Biochemist: Our target is 5-formyltetrahydrofolate cyclo-ligase from an unclassified member of the Elusimicrobiota. The binder, a minibinder of 85 residues, covers a surface built mostly from helices, with some neighbouring loops.
Target sequence: MAKETGLKETIRRKLKSLRDSITEKERRLKSRLIKKNLFGLKEFKNANTVMFFVSFGSEIETINMIKKALGSKKKVVVPCVMKNPKRIIAVEITNPDTELDVSTYGILEPKNRTKEVLPGKIDLVLVPGLGFDSSGMRVGYGGGYYDLWLKNFSIEKRIGAGFDFQVISKIPAEENDLRLGKIVTDKRVIDCSTTERR
Starting design: MSEEEEEEREEVLEEMEVWEDWFVNQVESHLKFMRELLEEAKNNEDFDEEEEAEDVEIFIANIRDLIKSVELYIRAMREALRRLQ

Folding the sequences together gives this model.
Amino acid sequence: MAKETGLKETIRRKLKSLRDSITEKERRLKSRLIKKNLFGLKEFKNANTVMFFVSFGSEIETINMIKKALGSKKKVVVPCVMKNPKRIIAVEITNPDTELDVSTYGILEPKNRTKEVLPGKIDLVLVPGLGFDSSGMRVGYGGGYYDLWLKNFSIEKRIGAGFDFQVISKIPAEENDLRLGKIVTDKRVIDCSTTERR
Amino acid sequence: MSEEEEEEREEVLEEMEVWEDWFVNQVESHLKFMRELLEEAKNNEDFDEEEEAEDVEIFIANIRDLIKSVELYIRAMREALRRLQ
Repeated sequence: MAKETGLKETIRRKLKSLRDSITEKERRLKSRLIKKNLFGLKEFKNANTVMFFVSFGSEIETINMIKKALGSKKKVVVPCVMKNPKRIIAVEITNPDTELDVSTYGILEPKNRTKEVLPGKIDLVLVPGLGFDSSGMRVGYGGGYYDLWLKNFSIEKRIGAGFDFQVISKIPAEENDLRLGKIVTDKRVIDCSTTERR
Repeated sequence: MSEEEEEEREEVLEEMEVWEDWFVNQVESHLKFMRELLEEAKNNEDFDEEEEAEDVEIFIANIRDLIKSVELYIRAMREALRRLQ
């Protein structure tokens, strides 16, 4: 952990603190705006199988997004975290109210893992983070799970989702960091493929 | 000044730039979003009480966002100034 990661740590801490400070009412309102922007994307409308993270703590709320996607006849997959080796698998769900249970990490995961879906069958991946920049860089939670997972997907399938205040000017890039194709917030959609490097 | 003190000073200045740029971006994003919301409201021929109430909540939430952005910016600058002394 070099001194460059010290800047990432500061970004994580301050943006998480800000996210934790918003009210439940604000979180729900902003999440509805994010849902509107996400569902308005052409690539989302055309996607048959979409991966959603299941919200944890003060994250954007995703359960209602999952329910809407299922109601629109999309196949929905959600992450299940594995330890040995460290990785994510994607598992299809059809009812988030009955098919999820709390894992050892304190997040909701599928109770039944028999409906694993391989990465090649997933059209779009919604990606969480504590911070994002307009070039598509992301600051995650420090575990590296999504960095490994995203290697399975071309950049255009990688959609970051967060509150607009989580977007900063520049996140320090590391050798193995993978870019996002777009970022969806409560205020806008950022197309990271058209952002010039500076 | 030692090499470590020079490195700490450079880190602090870099962090100040990050939060200054972030704050400017938040103000710009806020203004752009609010102008777009106002334009949609002006051009909407179909008026709905539910849409009006939601628009009010959006305006309030965005003002609160701006306030929080100012507060974070102030805190980041105060922390940086303490580290530079």
What does that surface offer?

Structural biologist: It offers greasy patches ringed by charge. On the target, Leu7, Ile11, Leu15, Leu18, Leu29 and Leu33 supply the grease, and Lys14, Lys25, Lys30 and Lys187 much of the positive charge. Glu26, Asp164 and Asp186 are acidic. Helices 1 and 2 of the binder make the contacts. All of this, structures and binding effects alike, comes from a computer model's scoring, not from the bench.

Biochemist: Let's begin with Q26M. Gln26, in helix 1, hydrogen-bonds to the backbone of the target's Asp164 and packs against Phe165. Where does the mutant land relative to the best design so far?

Structural biologist: Below it, by prediction, so the starting design stays. Met26 keeps no steady contact with the target. Its side chain cannot replace the amide's hydrogen bond, which probably explains the loss.

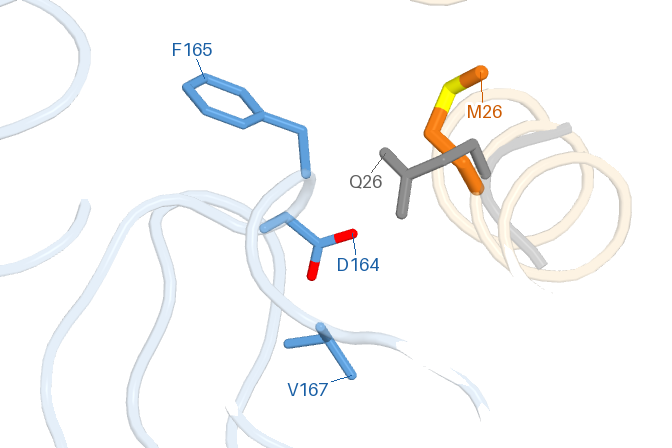
Q26M, with the old side chain in gray, the new one in orange and the target's Asp164, Phe165 and Val167 in blue. Here and below, any dashes link polar atoms that lie close in one sampled model; the text counts only contacts that most of the models share.

Biochemist: Next is D65G, in helix 2. Asp65 forms salt bridges with the target's Lys30 and Lys187, though it also sits near the like-charged Asp186. Should this mutant bind worse than the best design so far?

Structural biologist: Yes, worse is the prediction, and the starting design is kept. Gly65 only grazes Lys30, and two neighbours lose their contacts too: Asn62 with Lys187, and Arg64 with Glu26. Glycine has no charge to offer the two lysines, a likely reason for the drop.

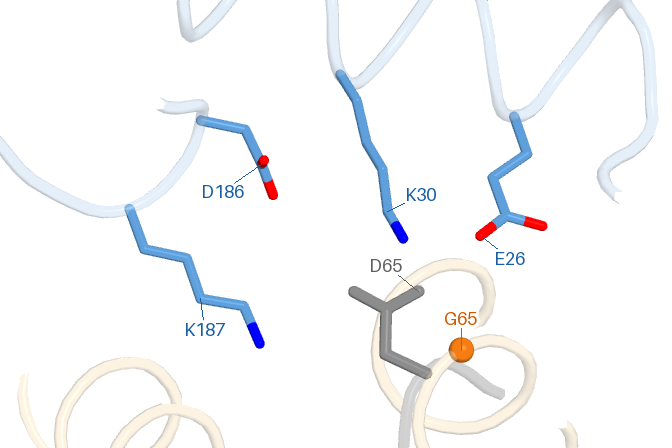
D65G beside the target's Glu26, Lys30, Asp186 and Lys187.

Biochemist: Now a double mutant, F33P with R64K. Phe33, in helix 1, packs on the target's Lys187, while Arg64, in helix 2, has a salt bridge with Glu26. Does the pair strengthen, weaken or preserve binding?

Structural biologist: It weakens binding, by this estimate, and the starting design remains the reference. Neither Pro33 nor Lys64 holds a steady contact. Binder residues Val18 and Ile58 also lose some packing, on Leu7 and Leu33 respectively. The lost contacts fit the result, but the two mutations can't be separated.

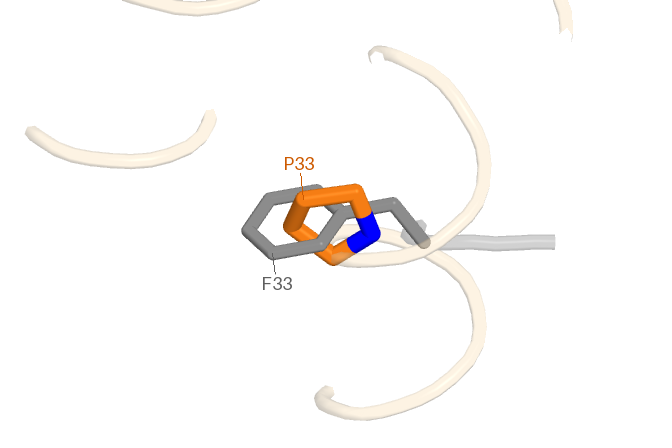
F33P, with the old binder laid onto the new pose and no target residue close enough to be drawn.

Biochemist: Back to Asp65 and its salt bridges to Lys30 and Lys187, this time with D65Y. Is complex formation favoured or disfavoured?

Structural biologist: Strongly disfavoured, the model predicts, so nothing is carried forward. It finds no reliable placement for the mutant, so contacts for Tyr65 can't be read. As with glycine, the negative charge facing the two lysines is gone, and that is the likeliest common cause.

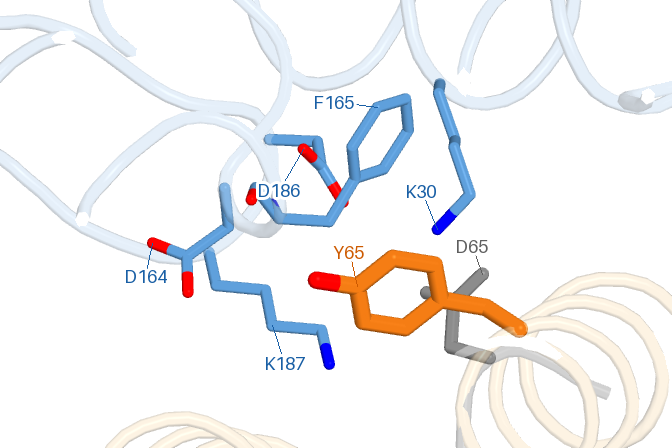
D65Y near the target's Lys30, Asp164, Phe165, Asp186 and Lys187.

Biochemist: Then A76L, in helix 2. Ala76 just brushes the target's Lys14. Where does this one land?

Structural biologist: On par, as far as the model can tell, and the starting design is retained. Leu76 does pack on Lys14. Elsewhere, Val18 and Trp19 gain contact with Ile168 and Lys68 with Ser21, while Glu14 and Val18 lose Leu7 and Leu72 loses Leu18. The gains and losses may simply offset each other.

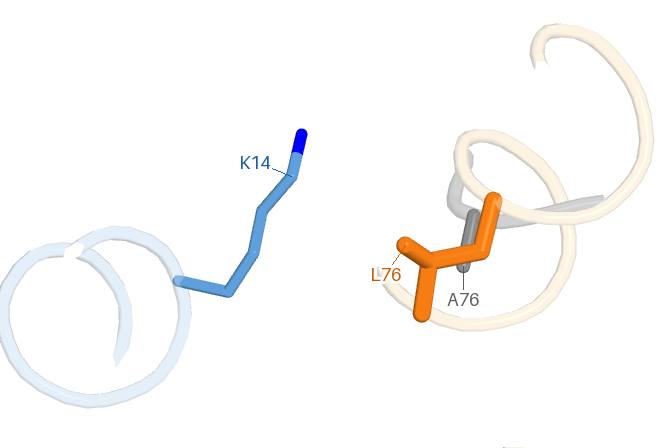
A76L beside the target's Lys14.

Biochemist: E15Q and W19F come together, both in helix 1. Glu15 packs on the target's Leu7 and Thr10, and Trp19 on Ile11, Lys14 and Leu15. Should we expect worse binding than the best design so far?

Structural biologist: Yes, far worse by prediction, and the starting design stands. The mutant has no trustworthy pose, so the new contacts are unknown. Phenylalanine is smaller than tryptophan and may fill the greasy patch less well, but E15Q could be contributing just as much.

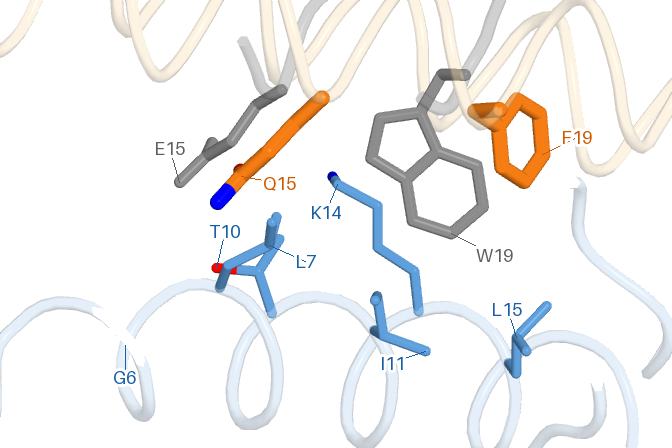
W19F and E15Q, laid onto the earlier design's pose, with the target's Gly6, Leu7, Thr10, Ile11, Lys14 and Leu15.

Biochemist: I58W is in helix 2, where Ile58 packs between the target's Leu29 and Leu33. Your best estimate: stronger, weaker or preserved?

Structural biologist: Much weaker, by this estimate, so Ile58 stays. Once more the model can't place the complex with confidence. Tryptophan is greasy too, so its bulk is the likelier problem.

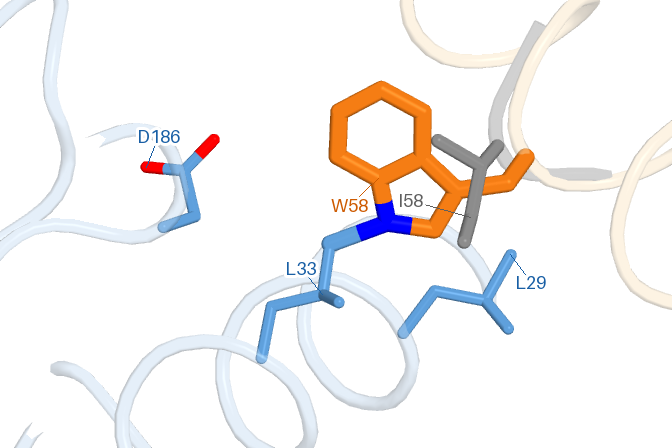
I58W with the target's Leu29, Leu33 and Asp186.

Biochemist: Another pair: D21I in helix 1 and E57K in helix 2. Asp21 packs on the target's Ser169, and Glu57 forms a salt bridge with Lys25. Is the complex favoured or disfavoured?

Structural biologist: Heavily disfavoured, according to the prediction, and the starting design is still the one to beat. No dependable pose emerges. E57K would set lysine against lysine, a plausible cause, but D21I can't be ruled out.

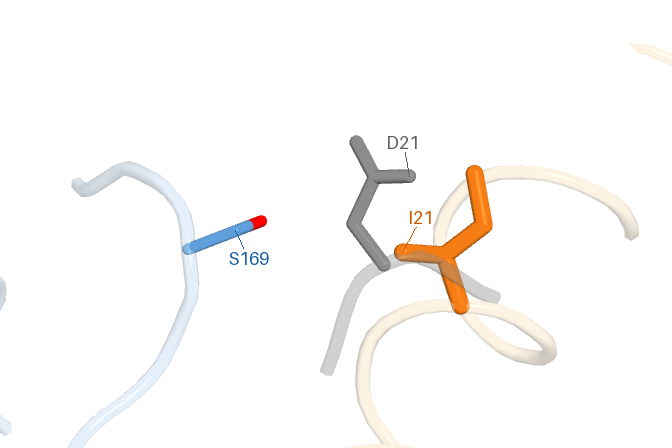
D21I beside the target's Ser169.

Biochemist: R64E revisits helix 2, where Arg64 pairs with the target's Glu26. Where does it land?

Structural biologist: Below the best design so far, in the model's ranking, so Arg64 is kept. Glu64 now sits close to Glu26. An attraction has become a repulsion between like charges, which probably accounts for the loss.

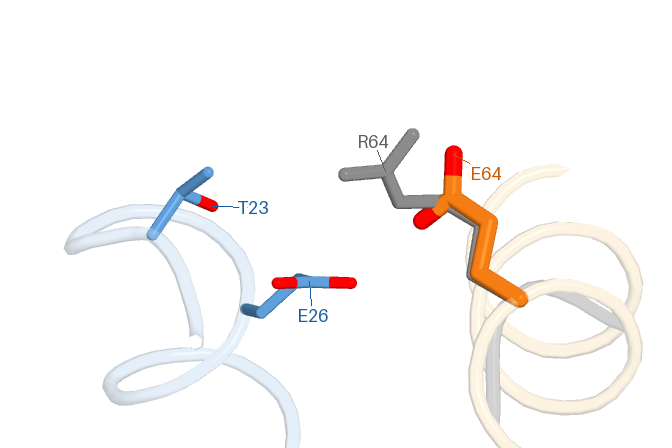
R64E beside the target's Thr23 and Glu26.

Biochemist: N25F in helix 1 is paired with E79R in helix 2. Asn25 has only slight contact with the target's Val167 and Arg188, whereas Glu79 forms a salt bridge with Lys14. Would this mutant bind worse?

Structural biologist: Yes, far worse is the expectation, and the starting design holds its place. The pose is too uncertain to read contacts from. E79R puts a positive charge where a partner for Lys14 had been, which may matter, though the bulk of Phe25 may too.

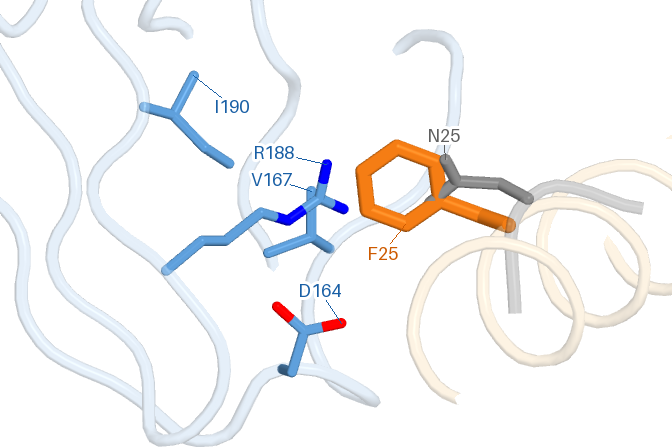
N25F near the target's Asp164, Val167, Arg188 and Ile190.

Biochemist: Q26S with N62D next. Gln26 has its hydrogen bond to the backbone of Asp164 and its packing on Phe165; Asn62, in helix 2, hydrogen-bonds to the target's Lys187. Stronger, weaker or preserved?

Structural biologist: Weaker, by this estimate, so neither mutation is carried forward. Ser26 makes no steady contact, perhaps because it is too short. Asp62 gains a salt bridge with Lys187 but also lies near the like-charged Asp186. The share of each mutation is unknown.

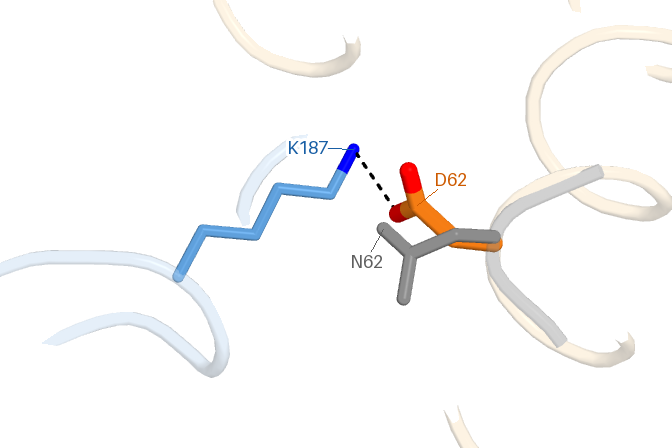
N62D beside the target's Lys187.

Biochemist: V56G is in helix 2, and Val56 has no steady contact with the target. Is complex formation favoured or disfavoured?

Structural biologist: Favoured, the model predicts, so V56G is carried forward as the new best design so far. Gly56 doesn't touch the target either, so the contacts don't explain the gain.

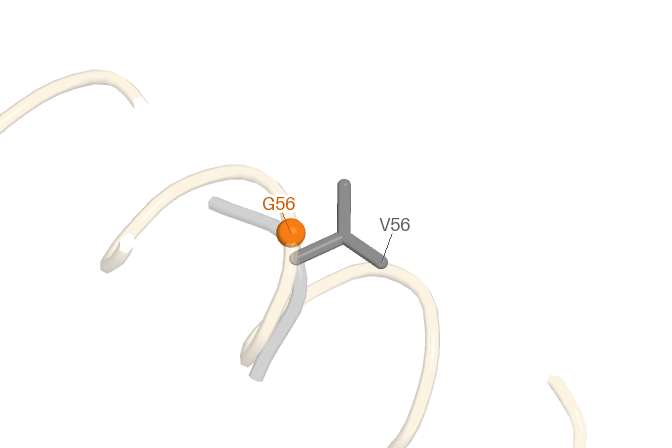
V56G, with no target residue close enough to be drawn.

Biochemist: On that background, S29Q joins K68E. Ser29, in helix 1, hydrogen-bonds to the target's Asp164. Lys68, in helix 2, packs on Leu18, hydrogen-bonds to the backbone of Ser21 and forms a salt bridge with Glu26. Where does the pair land?

Structural biologist: Far below the V56G design, by prediction, and that design stays. Gln29 packs on Arg188 instead, Glu68 keeps only Leu18, and Gln26 loses its hydrogen bond to Asp164. Placing Glu68 opposite Glu26 probably hurts, but S29Q may share the blame.

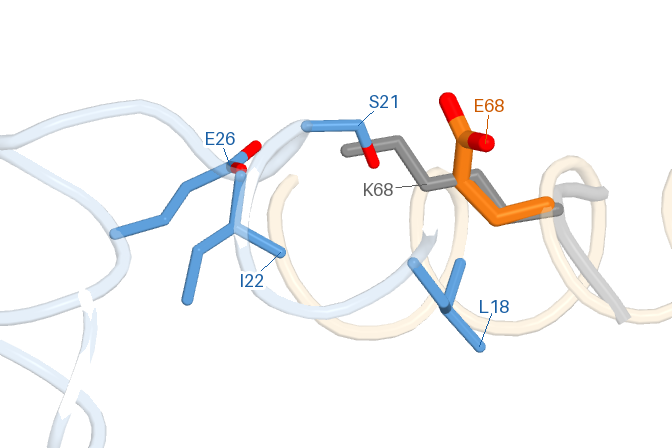
K68E with the target's Leu18, Ser21, Ile22 and Glu26.

Biochemist: Now two tryptophans in helix 1, Q26W and S29W. Gln26 and Ser29 both hydrogen-bond at Asp164, and Gln26 also packs on Phe165. Should this mutant bind worse than the best design so far?

Structural biologist: Yes, far worse in the model's view, so the V56G design is kept. No pose is reliable enough to show what the tryptophans touch. Two bulky rings replacing small or polar side chains may not fit, but their effects can't be told apart.

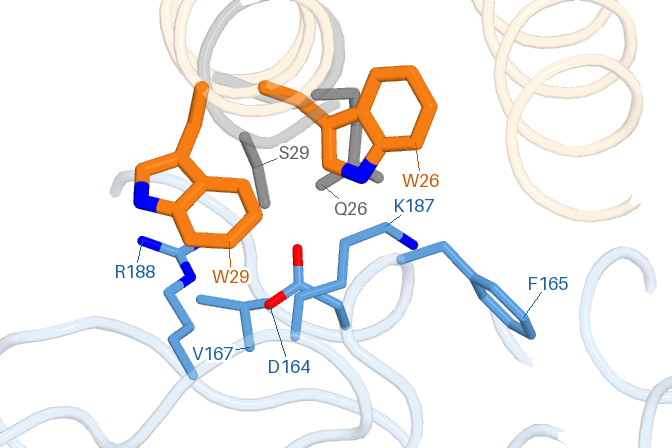
Q26W and S29W near the target's Asp164, Phe165, Val167, Lys187 and Arg188.

Biochemist: E11R sits early in helix 1, where Glu11 packs on the target's Lys3. Does it strengthen, weaken or preserve binding?

Structural biologist: It preserves binding, by this estimate, and the V56G design remains the reference. Arg11 still packs on Lys3. Since reversing the charge costs nothing visible, charge probably matters little here.

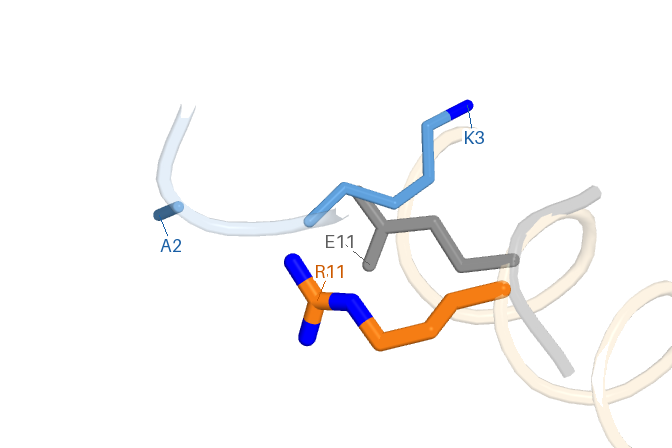
E11R beside the target's Ala2 and Lys3.

Biochemist: K68R comes with S69N, both in helix 2. Lys68 has the contacts we just listed, with Leu18, Ser21 and Glu26, and Ser69 has none that is steady. Favoured or disfavoured?

Structural biologist: Favoured, by prediction, and both mutations are carried forward. Arg68 keeps Leu18 and the salt bridge with Glu26 and adds packing on Ile22. Asn69 lightly meets Leu18 and Phe165, and Ser29 gains a hydrogen bond to Arg188. The longer, still positive arginine may help, but the pair was not split.

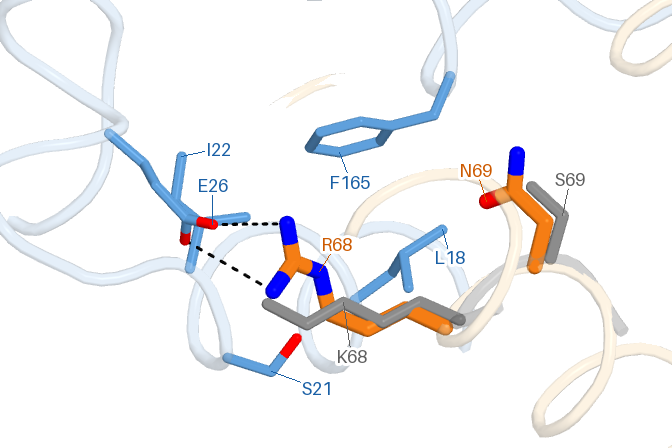
K68R and S69N with the target's Leu18, Ser21, Ile22, Glu26 and Phe165.

Biochemist: Lastly, E11R returns with L72V. Glu11 now barely reaches Lys3, and Leu72, in helix 2, packs on the target's Lys14 and Leu18. Where does this mutant land?

Structural biologist: On par with the best design so far, the model suggests, so neither mutation is adopted. Arg11 packs on Lys3, while Val72 keeps Leu18 but loses Lys14. The shorter side chain reaches less, and the contact at Lys3 may make up for it.

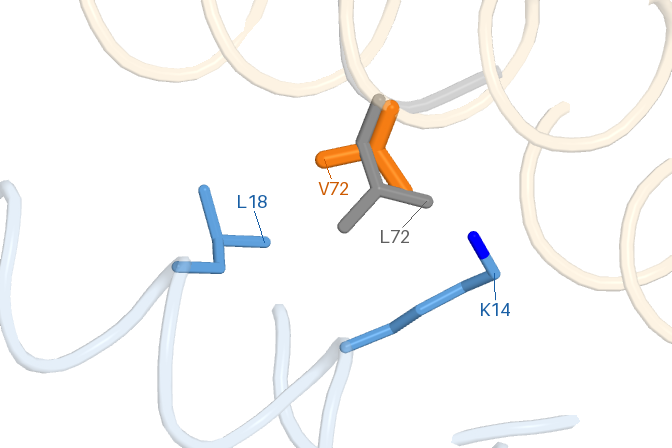
L72V beside the target's Lys14 and Leu18.

Biochemist: So which design finishes on top?

Structural biologist: The one carrying V56G, K68R and S69N, predicted to be far better than the starting design.
Final design: MSEEEEEEREEVLEEMEVWEDWFVNQVESHLKFMRELLEEAKNNEDFDEEEEAEDGEIFIANIRDLIRNVELYIRAMREALRRLQ

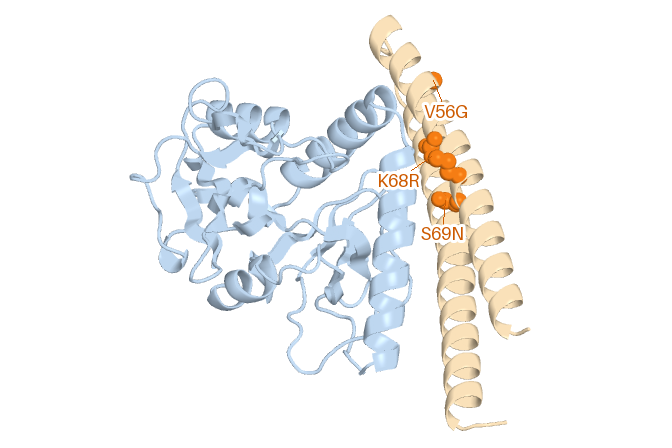
The whole final complex, with the target in pale blue, the binder in pale orange and the side chains that differ from the start as orange spheres.

Biochemist: What, then, does this target want from a binder?

Structural biologist: The predictions favor charges matched to the target's. Position 65 needs a negative side chain for Lys30 and Lys187, since glycine and tyrosine both lose out. Position 64 wants arginine facing Glu26: glutamate fails there, and lysine did no better, though it was tried alongside F33P. Position 68 suits a positive side chain, with arginine looking best, although every change there came with a partner. Glu57 and Glu79 probably matter opposite Lys25 and Lys14, but neither was tested alone.

Between the charges, the surface wants grease that fits. Ile58 suits Leu29 and Leu33, and tryptophan there is predicted to be very costly. Trp19 fills the patch around Ile11 and Leu15 and is best left alone, with the caveat that it was changed only together with Glu15. Near Asp164, position 26 wants glutamine: methionine fails by itself, and serine and tryptophan fail in combinations.

Positions 11 and 76 look tolerant, and 72 may be. The gain from V56G is a reminder that a position away from the interface can matter, even when the contacts don't say why. Above all, avoid like charges face to face, and avoid oversized side chains where a smaller one already fits.